# Reading a minibinder's interface with ThiS

The binder covered a stretch of strand and loop on the bacterial sulfur carrier protein ThiS, where small hydrophobic side chains and an aromatic ring lay among polar and charged groups. It was a 90-residue helical minibinder.

Target sequence: MNEVLHLTVNGEPTRVPGPASVASLLRRLAYDPAGHLAVAVNKTFVPRAQHQHHPLRDGDEIDVVAPMQGG

Starting binder: PLELIERVRQKAKYLRKATDDPELAKNFDVLFKLVDELGANAYTGKAKAIAGDIYDAGIYLRYLITKMGMTPEQRQLLDDVKALAEALMA

Here is the predicted structure of the unmutated complex.
């Protein structure tokens, strides 16, 4: 039985297989796990320590924000 | 690092009380919790990871605040947050 989550990542519709966490989403989208990236779910920041345990739900809005000066 | 931790904690507490925006308030609450955790763990093996989370929280807060217009007090907090995180991540 296949479940697809319809997320929005930085304003772009994004489909991922469920179940998913913040950590699995970042891996699927090939974000650098060692990079300094601020991740928020529905406008609330999620600390990196919680990424692997923060579940995603259909319709979640994800912001992935990098520092402007580099990285 | 205890002086900078306490300075950041007090500024975050002050600004949290001054904010009316619910999205900003929630994110100040997250920052405050992280800074409290850092204070309890400043000399343990957890300090570096908590500092990394504080650095990232500062990125998101700056992103939100920049959209709204940044006050001098908010800018000073964000600069202190970055400095605190960098001091303990090294």
């Amino acid at each position: 039985m296949n479940e697809v989550l319809h997320l929005t990542v930085n304003g772009e519709p994004t489909r991922v297989p469920g179940p998913a966490s913040v950590a699995s989403l970042l891996r699927r989208l090939a974000y650098d796990p060692a990079g300094h990236l601020a991740v928020a779910v529905n406008k609330t920041f999620v600390p990196r320590a919680q990424h692997q345990h923060h579940p995603l739900r259909d319709g979640d809005e994800i912001d992935v924000v990098a520092p402007m000066q580099g990285g | 690092p205890l002086e900078l931790i306490e300075r950041v904690r007090q500024k975050a507490k002050y600004l949290r009380k001054a904010t009316d925006d619910p999205e900003l308030a929630k994110n100040f609450d997250v920052l405050f919790k992280l800074v409290d955790e850092l204070g309890a763990n400043a000399y343990t093996g957890k300090a570096k990871a908590i500092a990394g989370d504080i650095y990232d929280a500062g990125i998101y807060l700056r992103y939100l605040i920049t959209k709204m217009g940044m006050t001098p007090e908010q800018r000073q907090l964000l600069d202190d947050v970055k400095a605190l995180a960098e001091a303990l991540m090294a």

Helix 3 of the binder lay across target residues A38, A40, F45 and V65, reaching H36 and R48 as well as K43 and D63. Helix 2 met target K43, F45 and P47, and helix 4 touched H36.

All structures and effects on binding described here were computed, not measured. Each mutant was built on the best design so far, called the template, and compared with it. Substitutions always refer to the binder.

## 1. V30I

Binder V30, in helix 2, rested against target F45 and P47. Applied to the template, V30I was predicted to be binding-neutral and was not kept. I30 touched only F45, while binder K26 gained a hydrogen bond to target T44. The site seemed to accept either branched hydrophobic residue.

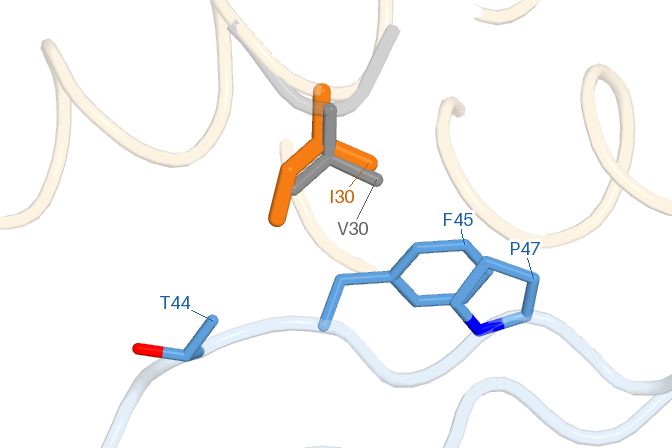
V30I beside target T44, F45 and P47, with the old side chain gray, the new one orange and target residues blue. In every panel, a dashed line is a polar contact in that particular model; a bond that most other predictions lack is treated as absent in the text.

## 2. V30I and D56N

V30I was paired with a substitution at binder D56, in helix 3, which hydrogen-bonded to target H36, packed against F45 and formed a salt bridge with R48. The pair was predicted to be neutral for binding, so the template stood. I30 and K26 behaved as before. The uncharged N56 lost both polar links but lay against target L37, A38 and F45, which may have compensated.

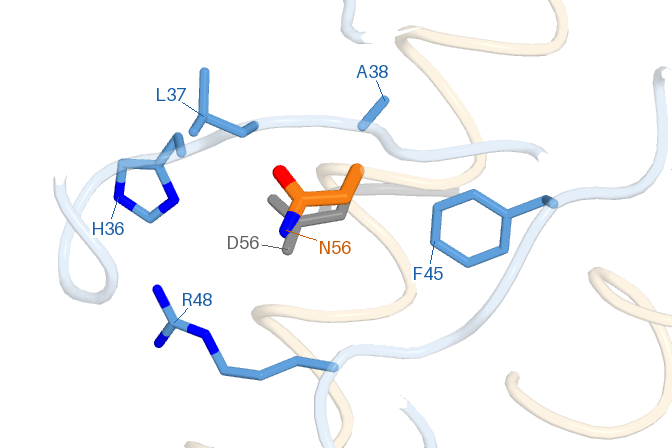
D56N among target H36, L37, A38, F45 and R48.

## 3. K33E and D56N

D56N came next with a charge reversal at binder K33, a helix 2 residue with no lasting target contact. Predicted affinity was maintained, and neither substitution was kept. E33 stayed clear of the target, N56 packed against target A38 and F45, and binder V30 lost touch with F45. Again, the salt bridge to R48 appeared dispensable.

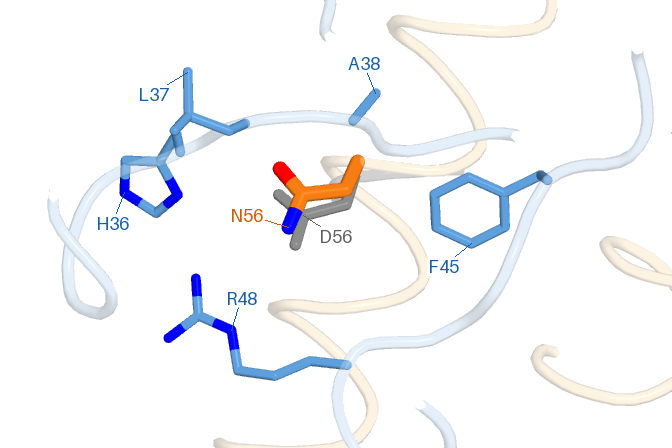
D56N with target H36, L37, A38, F45 and R48.

## 4. L34F and D53A

Binder L34, in helix 2, leaned on target P47. Binder D53, in helix 3, packed against P47 and R48 and hydrogen-bonded to the R48 backbone. Together, the substitutions disfavored binding in the model and were dropped. F34 still met P47, but A53 only grazed target F45. Alanine's side chain cannot hydrogen-bond, which offers one explanation, although the bulkier F34 may also have contributed.

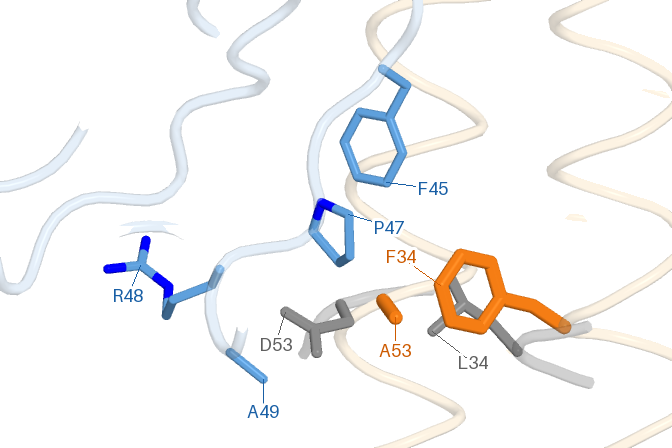
D53A and L34F near target F45, P47, R48 and A49.

## 5. Y55S and A57Y

In helix 3, binder Y55 lay against target H36, and binder A57 against F45. This pair was predicted to be severely detrimental to binding and was discarded. The mutant could not be placed reliably on the target, so its contacts were unknown. Tyrosine may have overfilled the space beside F45, or serine may have left H36 without a partner.

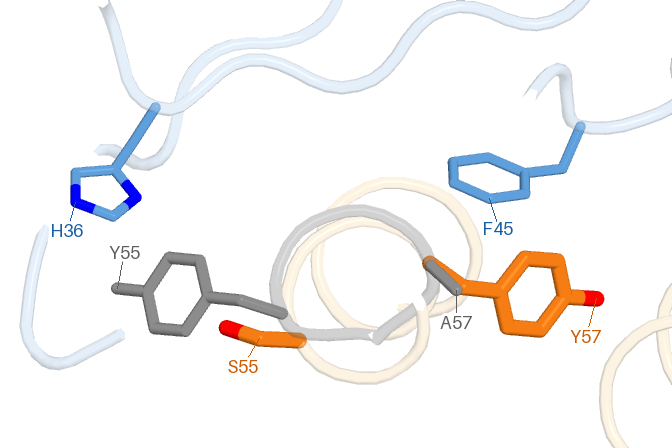
A57Y and Y55S with target H36 and F45.

## 6. D21S

Binder D21 sat in a loop and made no sustained target contact. Predicted affinity held steady after D21S, and the template stayed. S21 was also out of contact, so this charge probably mattered little, and the accompanying loss of binder V30's contact with target F45 had no evident cost.

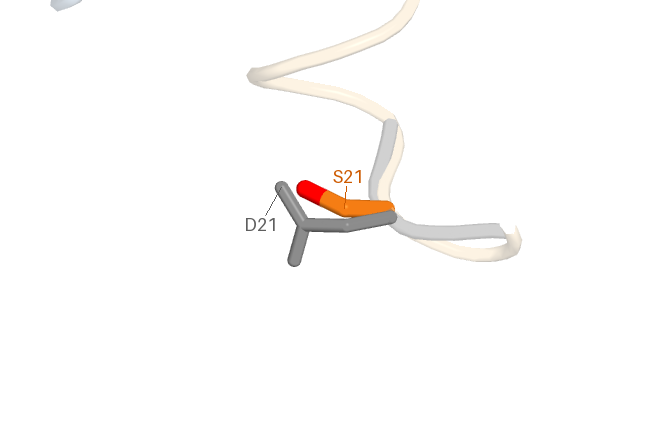
D21S, with no target residue near enough to draw.

## 7. G39E

Binder G39, in helix 2, had no persistent contact with ThiS. G39E favored binding in the model, and this mutant became the template. E39 did not engage the target either, and binder V30 lost its contact with target F45, so the contacts did not explain the gain. Glutamate generally suits helices better than glycine and may have steadied the fold.

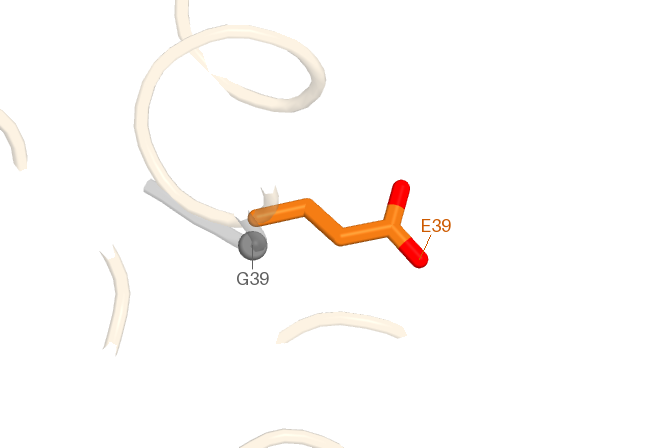
G39E, with no target residue within drawing range.

## 8. R75M

Binder R75, in helix 4, made no steady target contact. R75M was predicted to be detrimental to binding and was rejected. M75 formed no lasting contact either, leaving the decline unexplained by the interface. Removing the charge may have affected the binder itself.

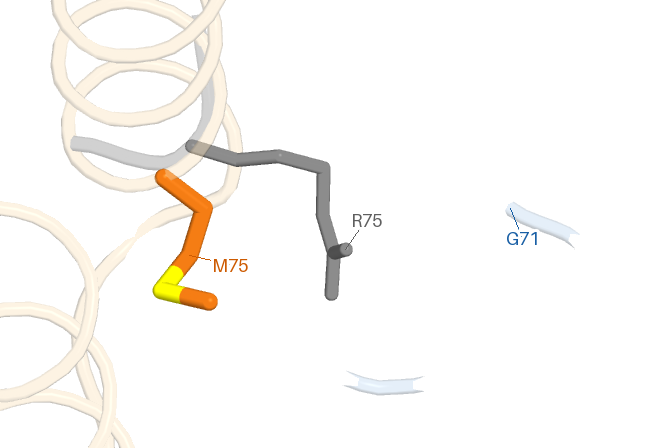
R75M with target G71.

## 9. V30I and L64R

Binder V30 now touched only target P47, while binder L64, in helix 3, just brushed K43. Predicted affinity increased with the two substitutions, and both joined G39E in the template.

I30 packed against target F45, and R64 lay along K43 and hydrogen-bonded to its backbone. Binder K67 no longer sat near the like charge of K43, and binder Y60 lost contact with target V65. Arginine's long side chain can reach a backbone carbonyl even on a positively charged residue. Since V30I had been neutral earlier, R64 was the likelier contributor, but it was never tried alone.

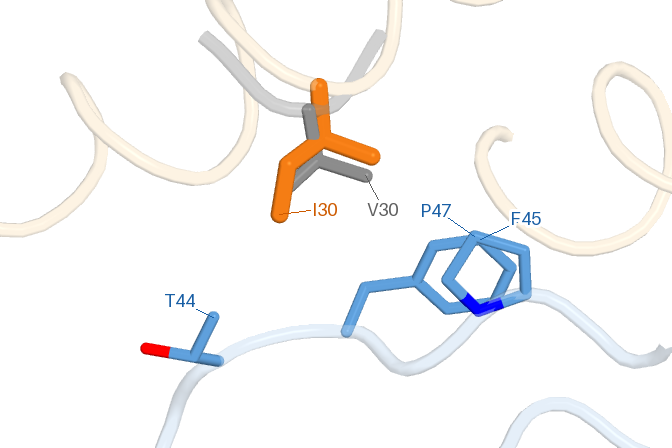
V30I next to target T44, F45 and P47.

## 10. K33E

Binder K33 still had no stable contact with the target. On its own, K33E was binding-neutral in the model and was set aside. E33 made no contact either, suggesting that this position was indifferent to the sign of its charge.

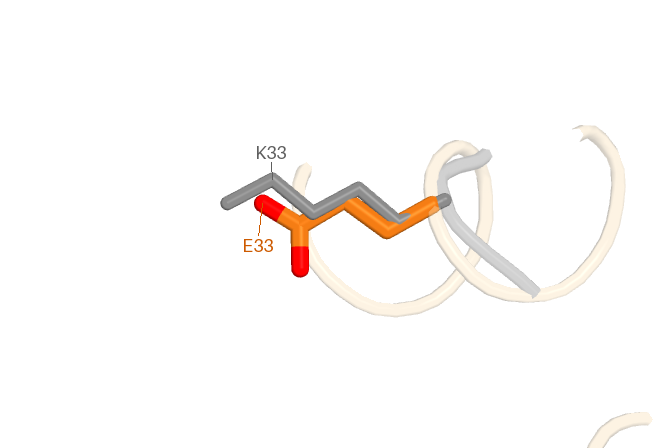
K33E, with no target residue close enough to show.

## 11. V35I and L78F

Neither binder V35, in helix 2, nor L78, in helix 4, steadily touched ThiS. The pair was predicted to be detrimental to binding and was not retained. Both new residues remained off the interface, so target contacts gave no explanation. One or both larger side chains may have disturbed packing between the binder's helices.

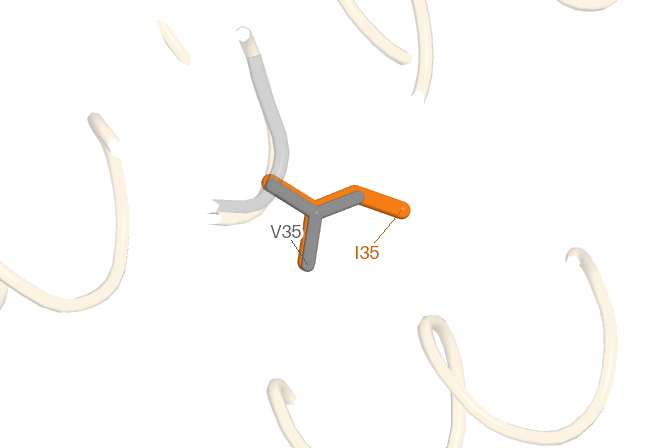
V35I, with no target residue near enough to appear.

## 12. Y60I

Binder Y60, in helix 3, packed against target A40, K43, F45 and D63. Predicted affinity decreased with Y60I, and tyrosine stayed.

I60 lay against target A38, V39, A40, F45 and V65 but no longer reached K43 or D63. Elsewhere in the binder, D56 gained packing on target A38, Y63 gained a hydrogen bond to D63, and L34 lost contact with P47. These new contacts did not make up for the change, perhaps because tyrosine's long, flat ring better spanned the hydrophobic patch and its polar rim.

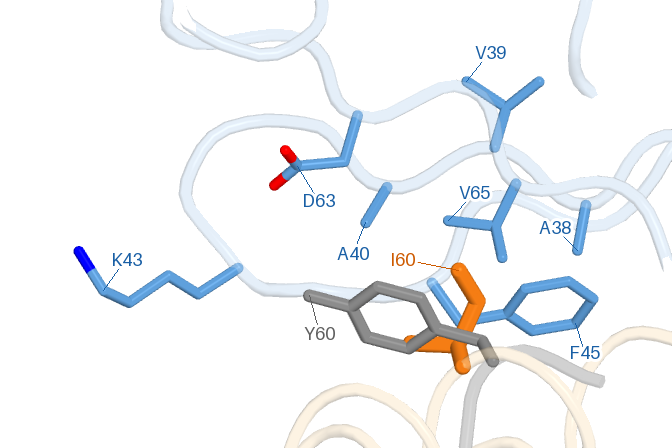
Y60I among target A38, V39, A40, K43, F45, D63 and V65.

## 13. K26R

Binder K26, in helix 2, made only glancing contact with target T44. K26R was binding-neutral in the model and was not adopted. R26 hydrogen-bonded to T44, but a bond at the edge of an interface competes with water and may add little.

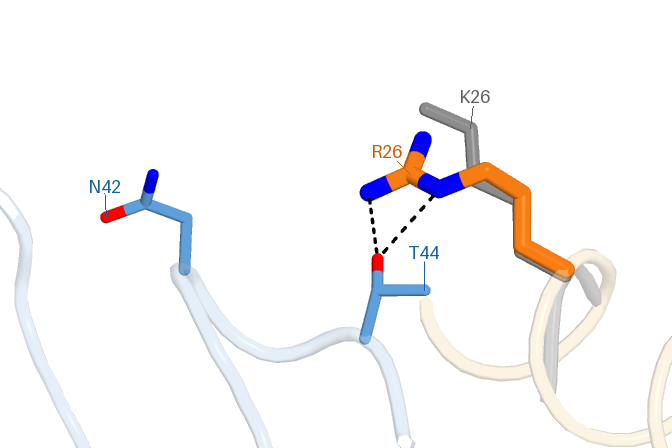
K26R near target N42 and T44.

## 14. Y63F

Binder Y63, in helix 3, rested on target V65. Y63F was predicted to be neutral for binding, leaving the template unchanged. F63 packed against target V65 and D63, suggesting that the ring could do the job without its hydroxyl.

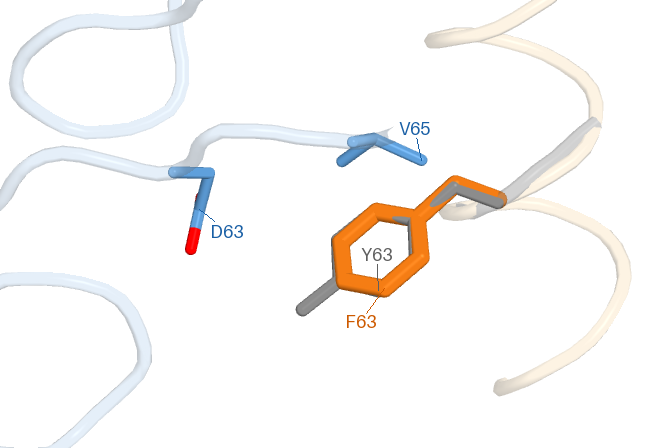
Y63F beside target D63 and V65.

## 15. Y55H

Binder Y55 still packed against target H36. Predicted affinity was maintained after Y55H, which was not carried forward. H55 preserved that contact, so a smaller aromatic ring apparently sufficed.

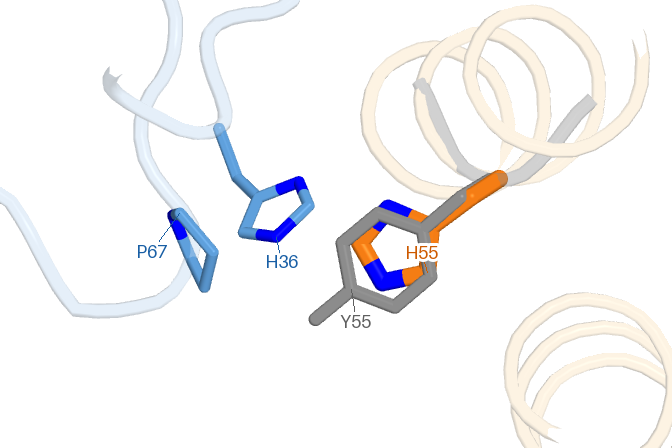
Y55H near target H36 and P67.

## 16. I59G and M89S

Binder I59, in helix 3, lay against target A38, V65 and P67, and binder M89, in helix 4, touched H36. The pair strongly disfavored binding in the model and was discarded.

Neither G59 nor S89 held a target contact. Binder D56 lost its hydrogen bond to target H36 and L34 left P47, although binder E23 now met K43 and D56 met A38. Lost hydrophobic packing was the likely cause, and glycine may also have loosened helix 3, but the two substitutions could not be separated.

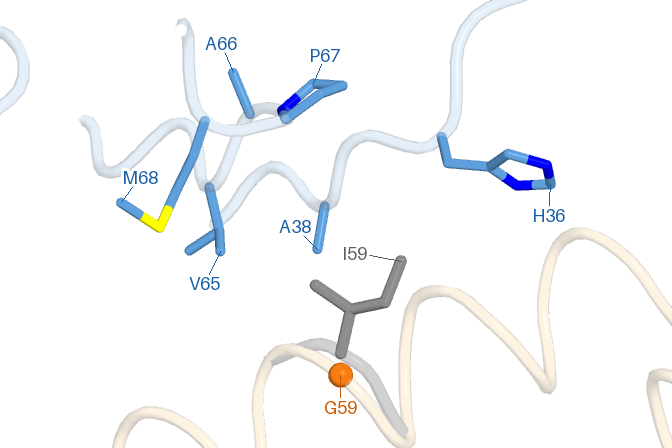
I59G with target H36, A38, V65, A66, P67 and M68.

## 17. Y55H and Y63T

Binder Y55 and Y63 packed against target H36 and V65, respectively. Changing both was predicted to be detrimental to binding, and the template stood. H55 and T63 kept those partners, and binder D56 gained contact with target A38. Because Y55H alone had been neutral on this template, Y63T was the probable cause. Threonine likely covered V65 less well than either aromatic ring, and it is also less suited to a helix.

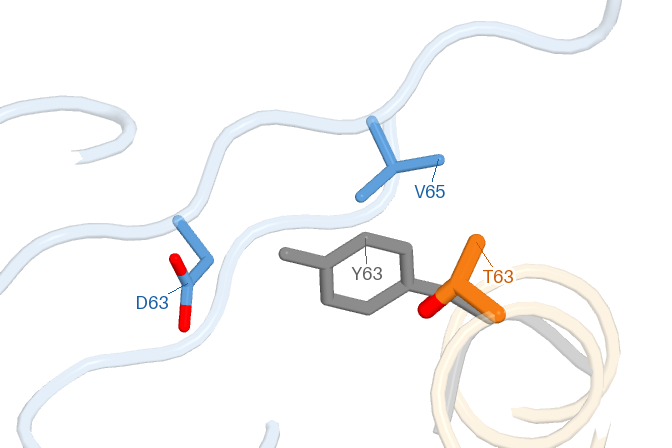
Y63T beside target D63 and V65.

## What ThiS wants from a binder

The best design was mutant 9, carrying V30I, G39E and L64R. It had a confidently modelled interface and was predicted to bind better than the starting binder.

Final binder: PLELIERVRQKAKYLRKATDDPELAKNFDILFKLVDELEANAYTGKAKAIAGDIYDAGIYLRYRITKMGMTPEQRQLLDDVKALAEALMA

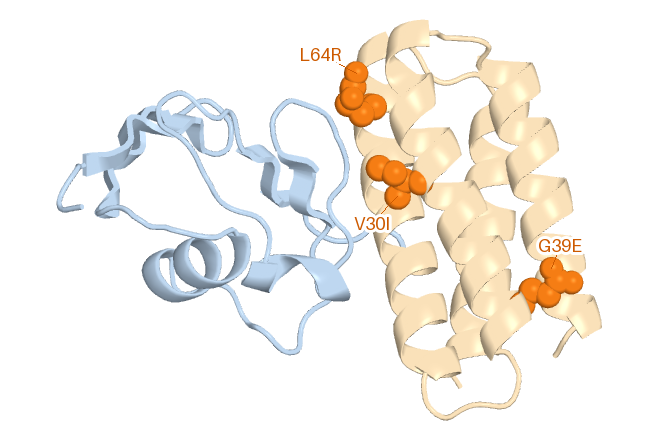
The final complex, with the target pale blue, the binder pale orange and side chains that differ from the start shown as orange spheres.

The predictions favored a helix 3 that covered target A38, A40, F45 and V65 with substantial side chains: tyrosine at binder position 60, an aromatic ring at 63 and probably isoleucine at 59. Target H36 accepted tyrosine or histidine at binder position 55, with binder M89 alongside. Target F45 was met by a small residue at binder position 57 and by valine or isoleucine at 30, while binder L34 covered P47.

Around this patch, the favored design hydrogen-bonded to the target backbone, with binder N27 reaching K43 and F45, D53 reaching R48, and R64 reaching K43. N27 was never varied, and the other two changed only in pairs. Binder position 56 tolerated asparagine despite the lost salt bridge. Away from the interface, the predictions preferred glutamate to glycine at binder position 39 and arginine to methionine at 75.

They argued against shortening binder Y60 or Y63 to a branched residue, and against the pairs I59G with M89S, Y55S with A57Y, L34F with D53A, and V35I with L78F. An added contact was not enough by itself to improve predicted binding.